The target was a DUF1643 domain-containing protein from Bacteria, and the binder was a minibinder of 80 residues.

Target sequence: MKIQKGAIISKCKKYQYALWRIWDPSKPLALFLTLNPSPTEENEDSATVLKCVELGNKHGFGGIVIGYIFGYRTEDPNEFINVTDPIGPENNDCLERFAAQAHTVIAAWGIRGTYKDRHDAIMRKIPKLHCFGITENGQPVHPLHVGDDAELKRIRVEKGE

Starting binder sequence: RRELHELERNDDLLIRRDKDDDDEDVVKVIFRVGGLEYRYRIDGFDPDDDDDPPVLEFLRFLAKKLGIIDEDELERFLSR

This is the structural model for those sequences.
Amino acid sequence: MKIQKGAIISKCKKYQYALWRIWDPSKPLALFLTLNPSPTEENEDSATVLKCVELGNKHGFGGIVIGYIFGYRTEDPNEFINVTDPIGPENNDCLERFAAQAHTVIAAWGIRGTYKDRHDAIMRKIPKLHCFGITENGQPVHPLHVGDDAELKRIRVEKGE
Amino acid sequence: RRELHELERNDDLLIRRDKDDDDEDVVKVIFRVGGLEYRYRIDGFDPDDDDDPPVLEFLRFLAKKLGIIDEDELERFLSR
Repeated sequence: MKIQKGAIISKCKKYQYALWRIWDPSKPLALFLTLNPSPTEENEDSATVLKCVELGNKHGFGGIVIGYIFGYRTEDPNEFINVTDPIGPENNDCLERFAAQAHTVIAAWGIRGTYKDRHDAIMRKIPKLHCFGITENGQPVHPLHVGDDAELKRIRVEKGE
Repeated sequence: RRELHELERNDDLLIRRDKDDDDEDVVKVIFRVGGLEYRYRIDGFDPDDDDDPPVLEFLRFLAKKLGIIDEDELERFLSR
């Protein structure tokens, strides 16, 4: 059986819009929406990628796609304040396509997802989000902070807001 | 239908043999469409054993099943 690994990189190389790992294409696929890509994740599975694979496999998925609410490639998200466009010009279109095809969309961007209200933009754009938990500031927990007993649950969005 | 080697010569589809960990052959594919670069890896595939429908099948799978590649853009690229 062939194992698929891959990524989407912008032409300028500054942005990454997707990473995927597919181990059983006969099973449904999950989309994880995380904070931002690391420059090395394309070639080496980071701790975040390995955790997403683990969570995906544990919950009956045959593969994962990792999308990023900020597409700028960096090891340090604090660098966003020095970047004119931390999202990336193609990122919203990519996320909409991934979310339309995923069986389940899992929000997992952590406490920093509130930077420039990006969390609000994502929640308006992508319906029916799930998560493994909520941080103290109300954000879906990052994969590295998901406990072993965490349940996958639907995020309820307040109507009229 | 386009042949795989014809697609390689367009600079928009690059295929090269590589090794993963110690000695297992892999095929690395770079596909460029719509201002984006799709990089992926197919383990356990030997392009010299057979015709190359697995690469095109993977591109269609990425477009149709995952939404990773825009399906209309891919279809136009493949029909040129």

Structures and outcomes alike were computed, not measured: a model predicted each complex and scored its interface, so whether any of these designs really binds is unknown.

The first variant carried p.Tyr40His, on a strand of the binder that ran along the target. Compared with the baseline, here the starting design, its modelled interaction was plainly stronger, so it became the new baseline. Tyr40 had packed against the target's Trp20. His40 instead hydrogen-bonded to the target's Gln4 and Trp20 and to the backbone of its Lys5, and also packed on Gln4. Elsewhere, the binder's Asp50 gained a salt bridge with the target's Lys2, while its Gly67 lost a backbone hydrogen bond to the target's Arg97. A likely reason for the gain is that histidine is both aromatic and polar, which suited a surface offering both Trp20 and Gln4.

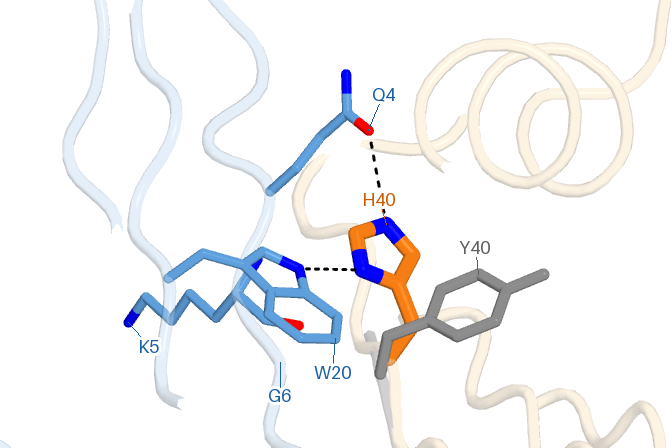
p.Tyr40His, with the old side chain in gray, the new one in orange, and the target's Gln4, Lys5, Gly6 and Trp20 in blue. Only one of the repeated predictions is pictured each time, with dashes for its possible hydrogen bonds; the text goes by what most predictions agree on, which may be fewer bonds.

Next door on the same strand, p.Arg41Gln was tried. By the score it was level with the baseline, which stayed as it was. Arg41 had one listed contact, a backbone-to-backbone hydrogen bond with the target's Lys5, and Gln41 kept it. The side chain itself had no recorded partner on the target, which probably explains why exchanging one long polar group for another mattered so little.

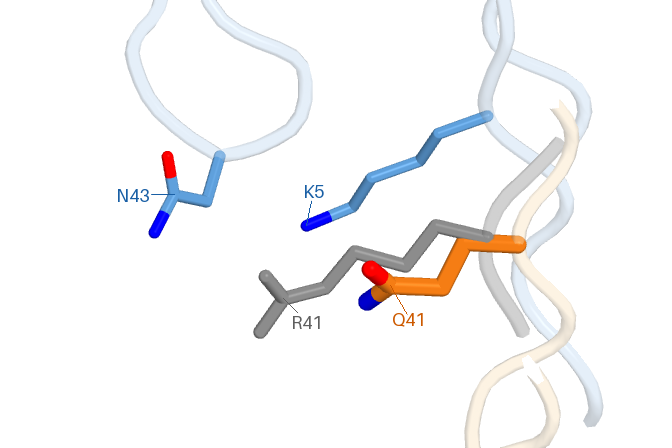
p.Arg41Gln, shown with the target's Lys5 and Asn43.

The variant p.Leu36Tyr changed a residue near the start of that strand. It was far inferior to the baseline by the score and was dropped. Leu36 had packed on the target's Ile8, Tyr17 and Glu90. Tyr36 touched all three and added Cys94, so a tally of contacts would have pointed the wrong way. The binder's Asp50 lost its salt bridge with the target's Lys2, but so did the evenly scored p.Arg41Gln, so that loss alone is a weak explanation. Perhaps the bulkier, more polar tyrosine fitted poorly where leucine had been snug.

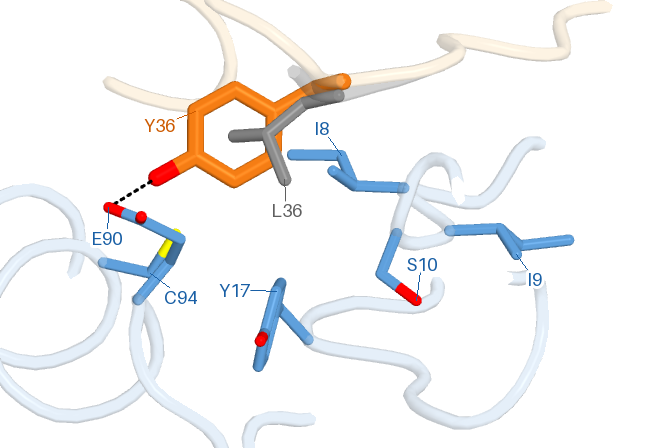
p.Leu36Tyr, shown with the target's Ile8, Ile9, Ser10, Tyr17, Glu90 and Cys94.

In the loop that followed the binder's helix, p.Ile68Arg came next. The predicted interaction became much weaker, and the baseline was kept. Ile68 had packed on the target's Ile8 and Phe98, whereas Arg68 held no lasting contact with the target at all. The Asp50 salt bridge with the target's Lys2 went too. The inference is simple: a charged side chain was a poor replacement for a greasy one beside hydrophobic neighbors.

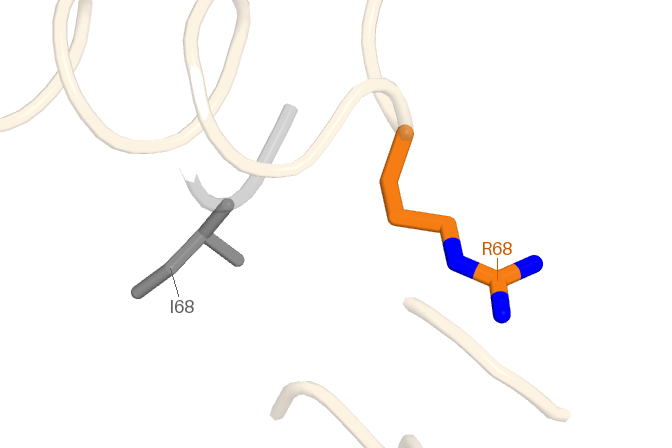
p.Ile68Arg, with the old binder laid onto the new pose and no target residue close enough to be drawn.

On the binder's helix, p.Leu62Met gave a variant with essentially the same modelled strength as the baseline, which therefore stood. Leucine and methionine both packed on the target's Trp20. Around them, Gly67 regained its backbone hydrogen bond to the target's Arg97 and Asp50 lost its salt bridge with Lys2. The two side chains are similar in size and both hydrophobic, so near equivalence is unsurprising.

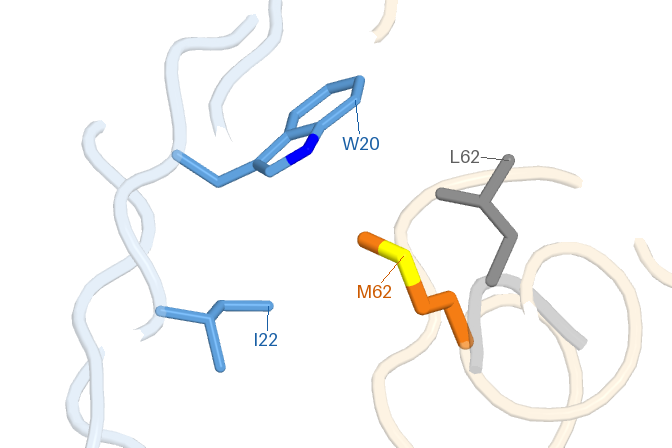
p.Leu62Met, shown with the target's Trp20 and Ile22.

The substitution p.Glu37Tyr returned to the strand. It was inferior to the baseline by the score and was not carried forward. The backbone pairing with the target's Ile9 survived, and Tyr37 also packed on the target's Lys11. What disappeared was a negative charge in a neighborhood rich in lysine; in the starting design, Glu37 had formed a salt bridge with the target's Lys13. Losing that charge may well have cost more than the new packing returned.

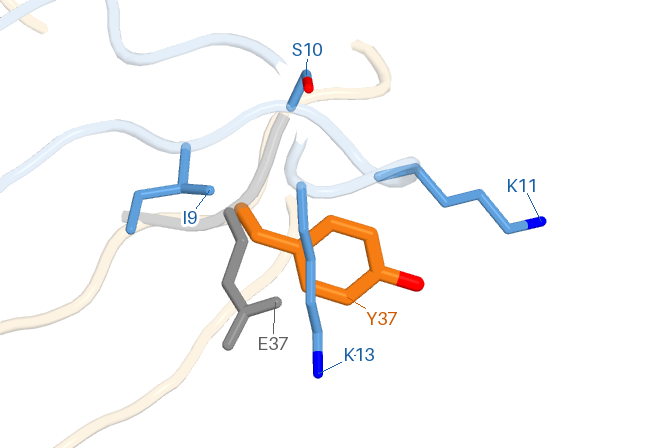
p.Glu37Tyr, shown with the target's Ile9, Ser10, Lys11 and Lys13.

Position 68 was then revisited with p.Ile68Met. The modelled interaction became far stronger, and this variant replaced the baseline. Ile68 had packed on the target's Ile8 and Phe98; Met68 gave up Ile8, kept Phe98 and added Cys94 and Arg97. Other contacts shifted as well. Asp43 paired through its backbone with the target's Ile3, Glu57 formed a salt bridge with Lys2, and Phe61 packed on Trp20, while Leu62 left Trp20 and His40 lost its bond to the backbone of Lys5. Methionine is longer and more flexible than isoleucine yet still hydrophobic, which probably helped it settle against this patch.

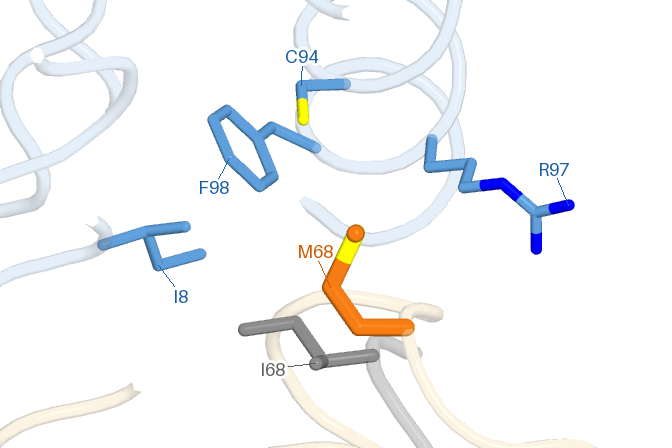
p.Ile68Met, shown with the target's Ile8, Cys94, Arg97 and Phe98.

With Met68 now in the baseline, p.Asp43Ser was tested toward the end of the strand. The predicted interaction was practically unchanged, and the baseline remained. Asp43 had made a backbone pairing with the target's Ile3 and a salt bridge with its Lys5. Ser43 kept the pairing and lost the salt bridge. Nearby, Ile42 packed on the target's Gln4 and Gly44 paired with the backbone of Lys2, though Asp50 let go of Lys2. Holding on to the backbone pairing may have been what mattered.

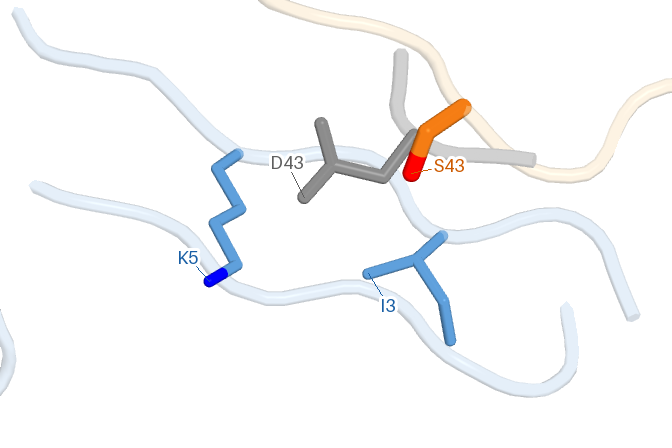
p.Asp43Ser, shown with the target's Ile3 and Lys5.

In the loop after the helix, p.Gly67Pro was far inferior to the baseline by the score, and it was set aside. Gly67 had reached the target's Arg97 with a backbone hydrogen bond. Pro67 lost that bond and packed on Gln101 instead. The salt bridges from Asp50 and Glu57 to the target's Lys2 also vanished, although Asp52 made a new one, and Phe61 came away from Trp20. Rigid proline was probably a bad match for a spot where the backbone itself made the contact.

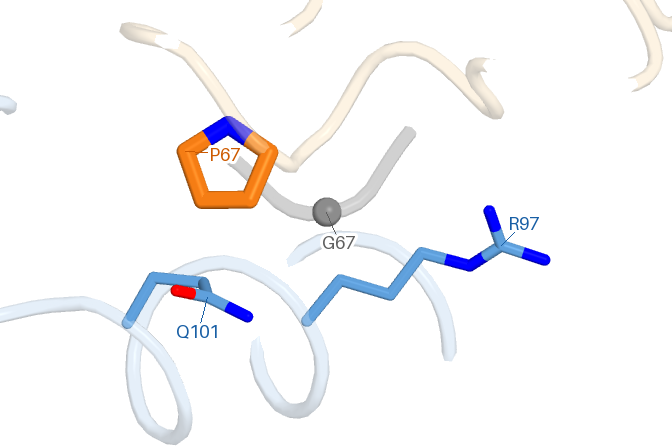
p.Gly67Pro, shown with the target's Arg97 and Gln101.

The variant p.Arg41Gly revisited a strand position already seen to accept glutamine. This time the modelled interaction was weaker than the baseline's, which was retained. The backbone pairing with the target's Lys5 was still present, and no other contact was listed as changed, so the contacts do not account for the drop. One possibility is that glycine, having no side chain, left the strand more flexible.

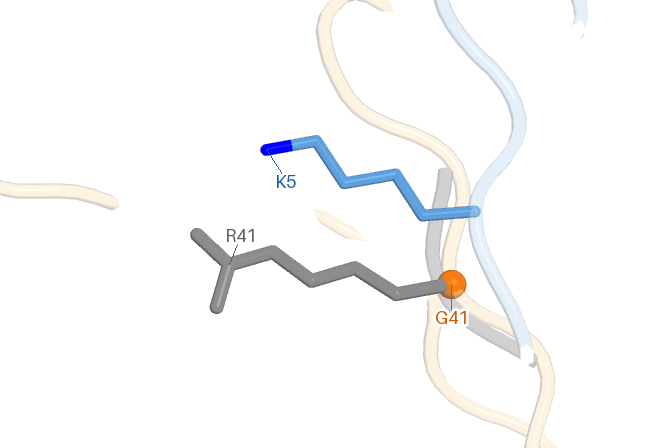
p.Arg41Gly, shown with the target's Lys5.

Near the end of the helix, p.Lys65Met was weaker than the baseline in the model's estimate and went no further. Lysine and methionine both packed on the target's Leu29, and nothing else was recorded as gained or lost. The contacts are silent here; the site may simply have favored a charged side chain over a wholly greasy one.

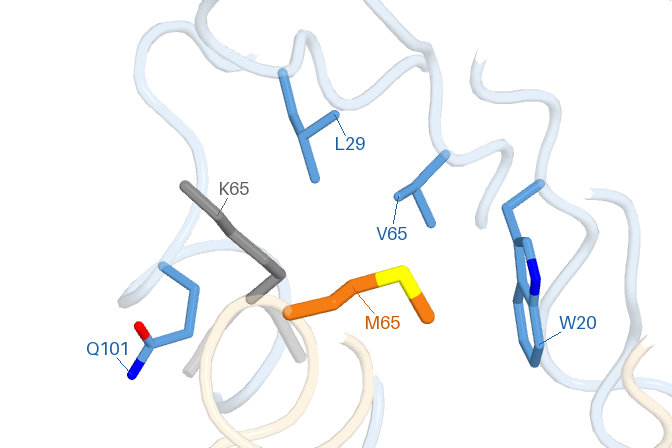
p.Lys65Met, shown with the target's Trp20, Leu29, Val65 and Gln101.

Earlier on the same helix, p.Phe58Ile also proved inferior to the baseline by the score, and Phe58 was kept. Phe58 had packed on the target's Trp20, but Ile58 found no steady partner. Neighbors rearranged: Leu62 moved onto Trp20, Leu66 exchanged Val65 for Leu29, and Met68 touched Ile8, while Phe61 left Trp20 and Glu57 lost its salt bridge with Lys2. Isoleucine, smaller and not aromatic, probably could not replace the broad face that phenylalanine offered to tryptophan.

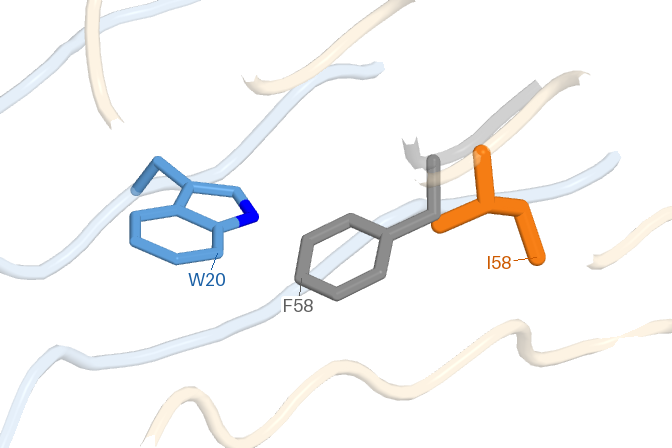
p.Phe58Ile, shown with the target's Trp20.

Position 43 came up again as p.Asp43Gln. Its predicted interaction was much weaker, so the baseline held. Gln43 lost both the backbone pairing with the target's Ile3 and the salt bridge with Lys5, keeping only marginal contact. Asp50 and Glu57 each lost a salt bridge with Lys2, and the binder's Arg32 ended up near the like-charged Lys13. His40 did regain its bond to the backbone of Lys5. Since serine had managed without the salt bridge, the lost backbone pairing was the likelier culprit.

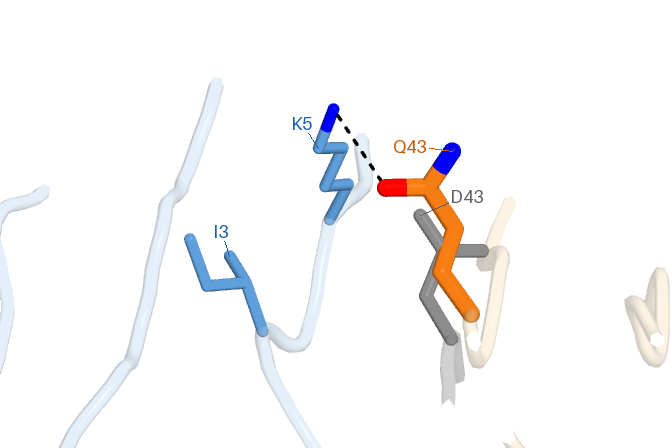
p.Asp43Gln, shown with the target's Ile3 and Lys5.

A further substitution at that site, p.Asp43Thr, scored on a par with the baseline, which did not change. Thr43 preserved the backbone pairing with the target's Ile3 but not the salt bridge with Lys5, and the binder's Ile42 gained packing on Gln4. This matched the serine result: a small polar side chain appeared to be enough.

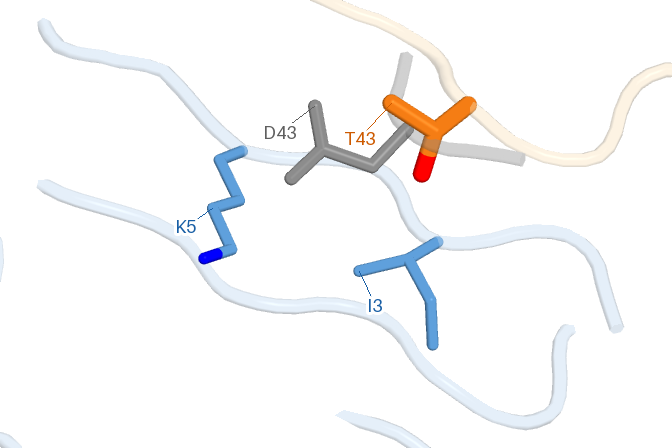
p.Asp43Thr, shown with the target's Ile3 and Lys5.

Reversing a charge on the helix, p.Lys65Glu left the modelled interaction about as strong as before, and the baseline stayed in place. Glu65 still packed on the target's Leu29, and Phe61 joined it there. Set beside the weaker methionine variant, this suggested that a charge of either sign was acceptable.

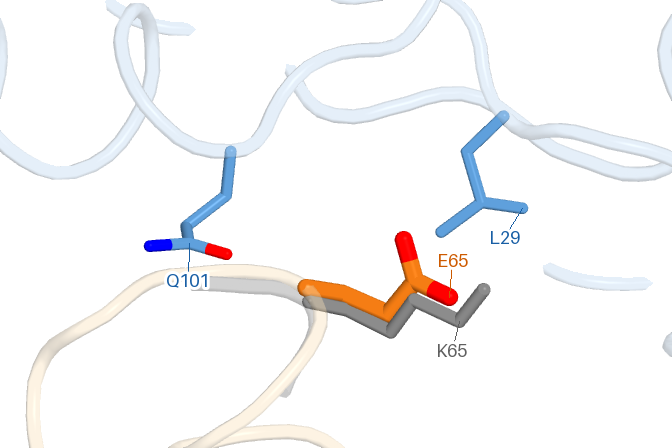
p.Lys65Glu, shown with the target's Leu29 and Gln101.

One turn of attention further along, p.Leu66His was far inferior to the baseline by the score and was rejected. Leu66 had packed on the target's Trp20, Val65 and Phe98; His66 touched only Leu29. Phe58 shifted from Trp20 to Gln4, Met68 moved onto Trp20, and the salt bridges from Asp50 and Glu57 to Lys2 were lost. A polar ring was probably unwelcome in so hydrophobic a place.

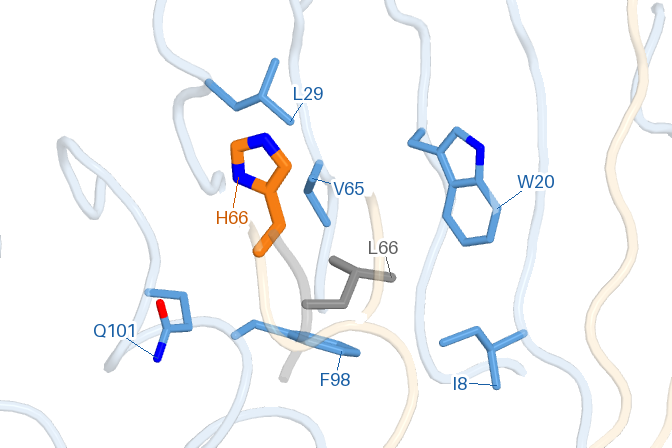
p.Leu66His, shown with the target's Ile8, Trp20, Leu29, Val65, Phe98 and Gln101.

Then came p.Asp43Gly, whose modelled interaction was weaker than the baseline's, so the baseline was unchanged. Gly43 lost the backbone pairing with the target's Ile3 and the salt bridge with Lys5, leaving only a glancing contact with Lys2. As with glutamine, the drop accompanied loss of the pairing that serine and threonine had kept.

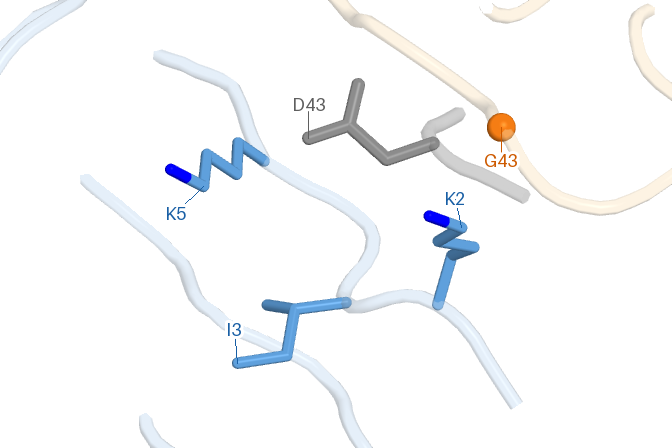
p.Asp43Gly, shown with the target's Lys2, Ile3 and Lys5.

The best design overall was therefore p.Tyr40His + p.Ile68Met, predicted to bind far more strongly than the starting design.

Final binder sequence: RRELHELERNDDLLIRRDKDDDDEDVVKVIFRVGGLEYRHRIDGFDPDDDDDPPVLEFLRFLAKKLGMIDEDELERFLSR

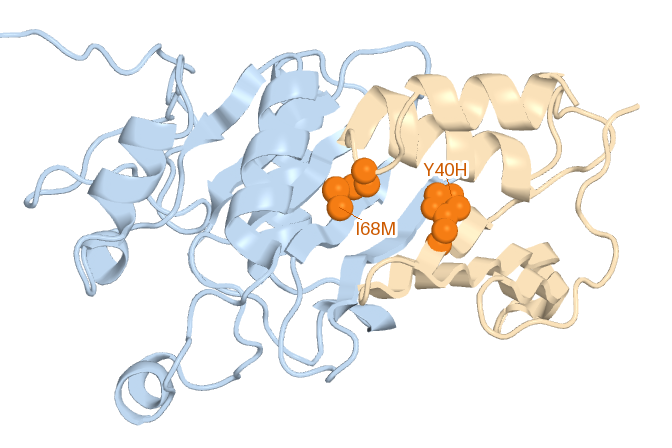
The whole final complex, with the target in pale blue, the binder in pale orange, and the side chains that differ from the start as orange spheres.

Taken together, the predictions favored a binder that met this target in two ways. Along the strand, residues 37, 39, 41 and 43 paired by backbone with the target's Ile9, Ala7, Lys5 and Ile3. Position 43 did equally well with aspartate, serine or threonine, which kept its pairing, and worse with glutamine or glycine, which did not. Position 41 accepted arginine or glutamine but not glycine. Leucine was preferred to tyrosine at 36, glutamate to tyrosine at 37, and histidine to tyrosine at 40.

The helix and the loop after it supplied the greasy half, against the target's Trp20, Val65 and Phe98. There the predictions favored phenylalanine at 58, leucine at 66 and, most strikingly, methionine at 68, where isoleucine was weaker and arginine much worse. Leucine and methionine were interchangeable at 62, though tested only before Met68 was in place. Position 65, beside Leu29, favored a charged residue over methionine, and position 67 favored glycine over proline.

Acidic residues facing the target's Lys2 looked sensible, but their salt bridges came and went alongside other changes, so their value remained unproven. The things to avoid were polar or charged groups in the greasy patch, extra bulk at position 36, and substitutions that broke the strand's backbone pairing.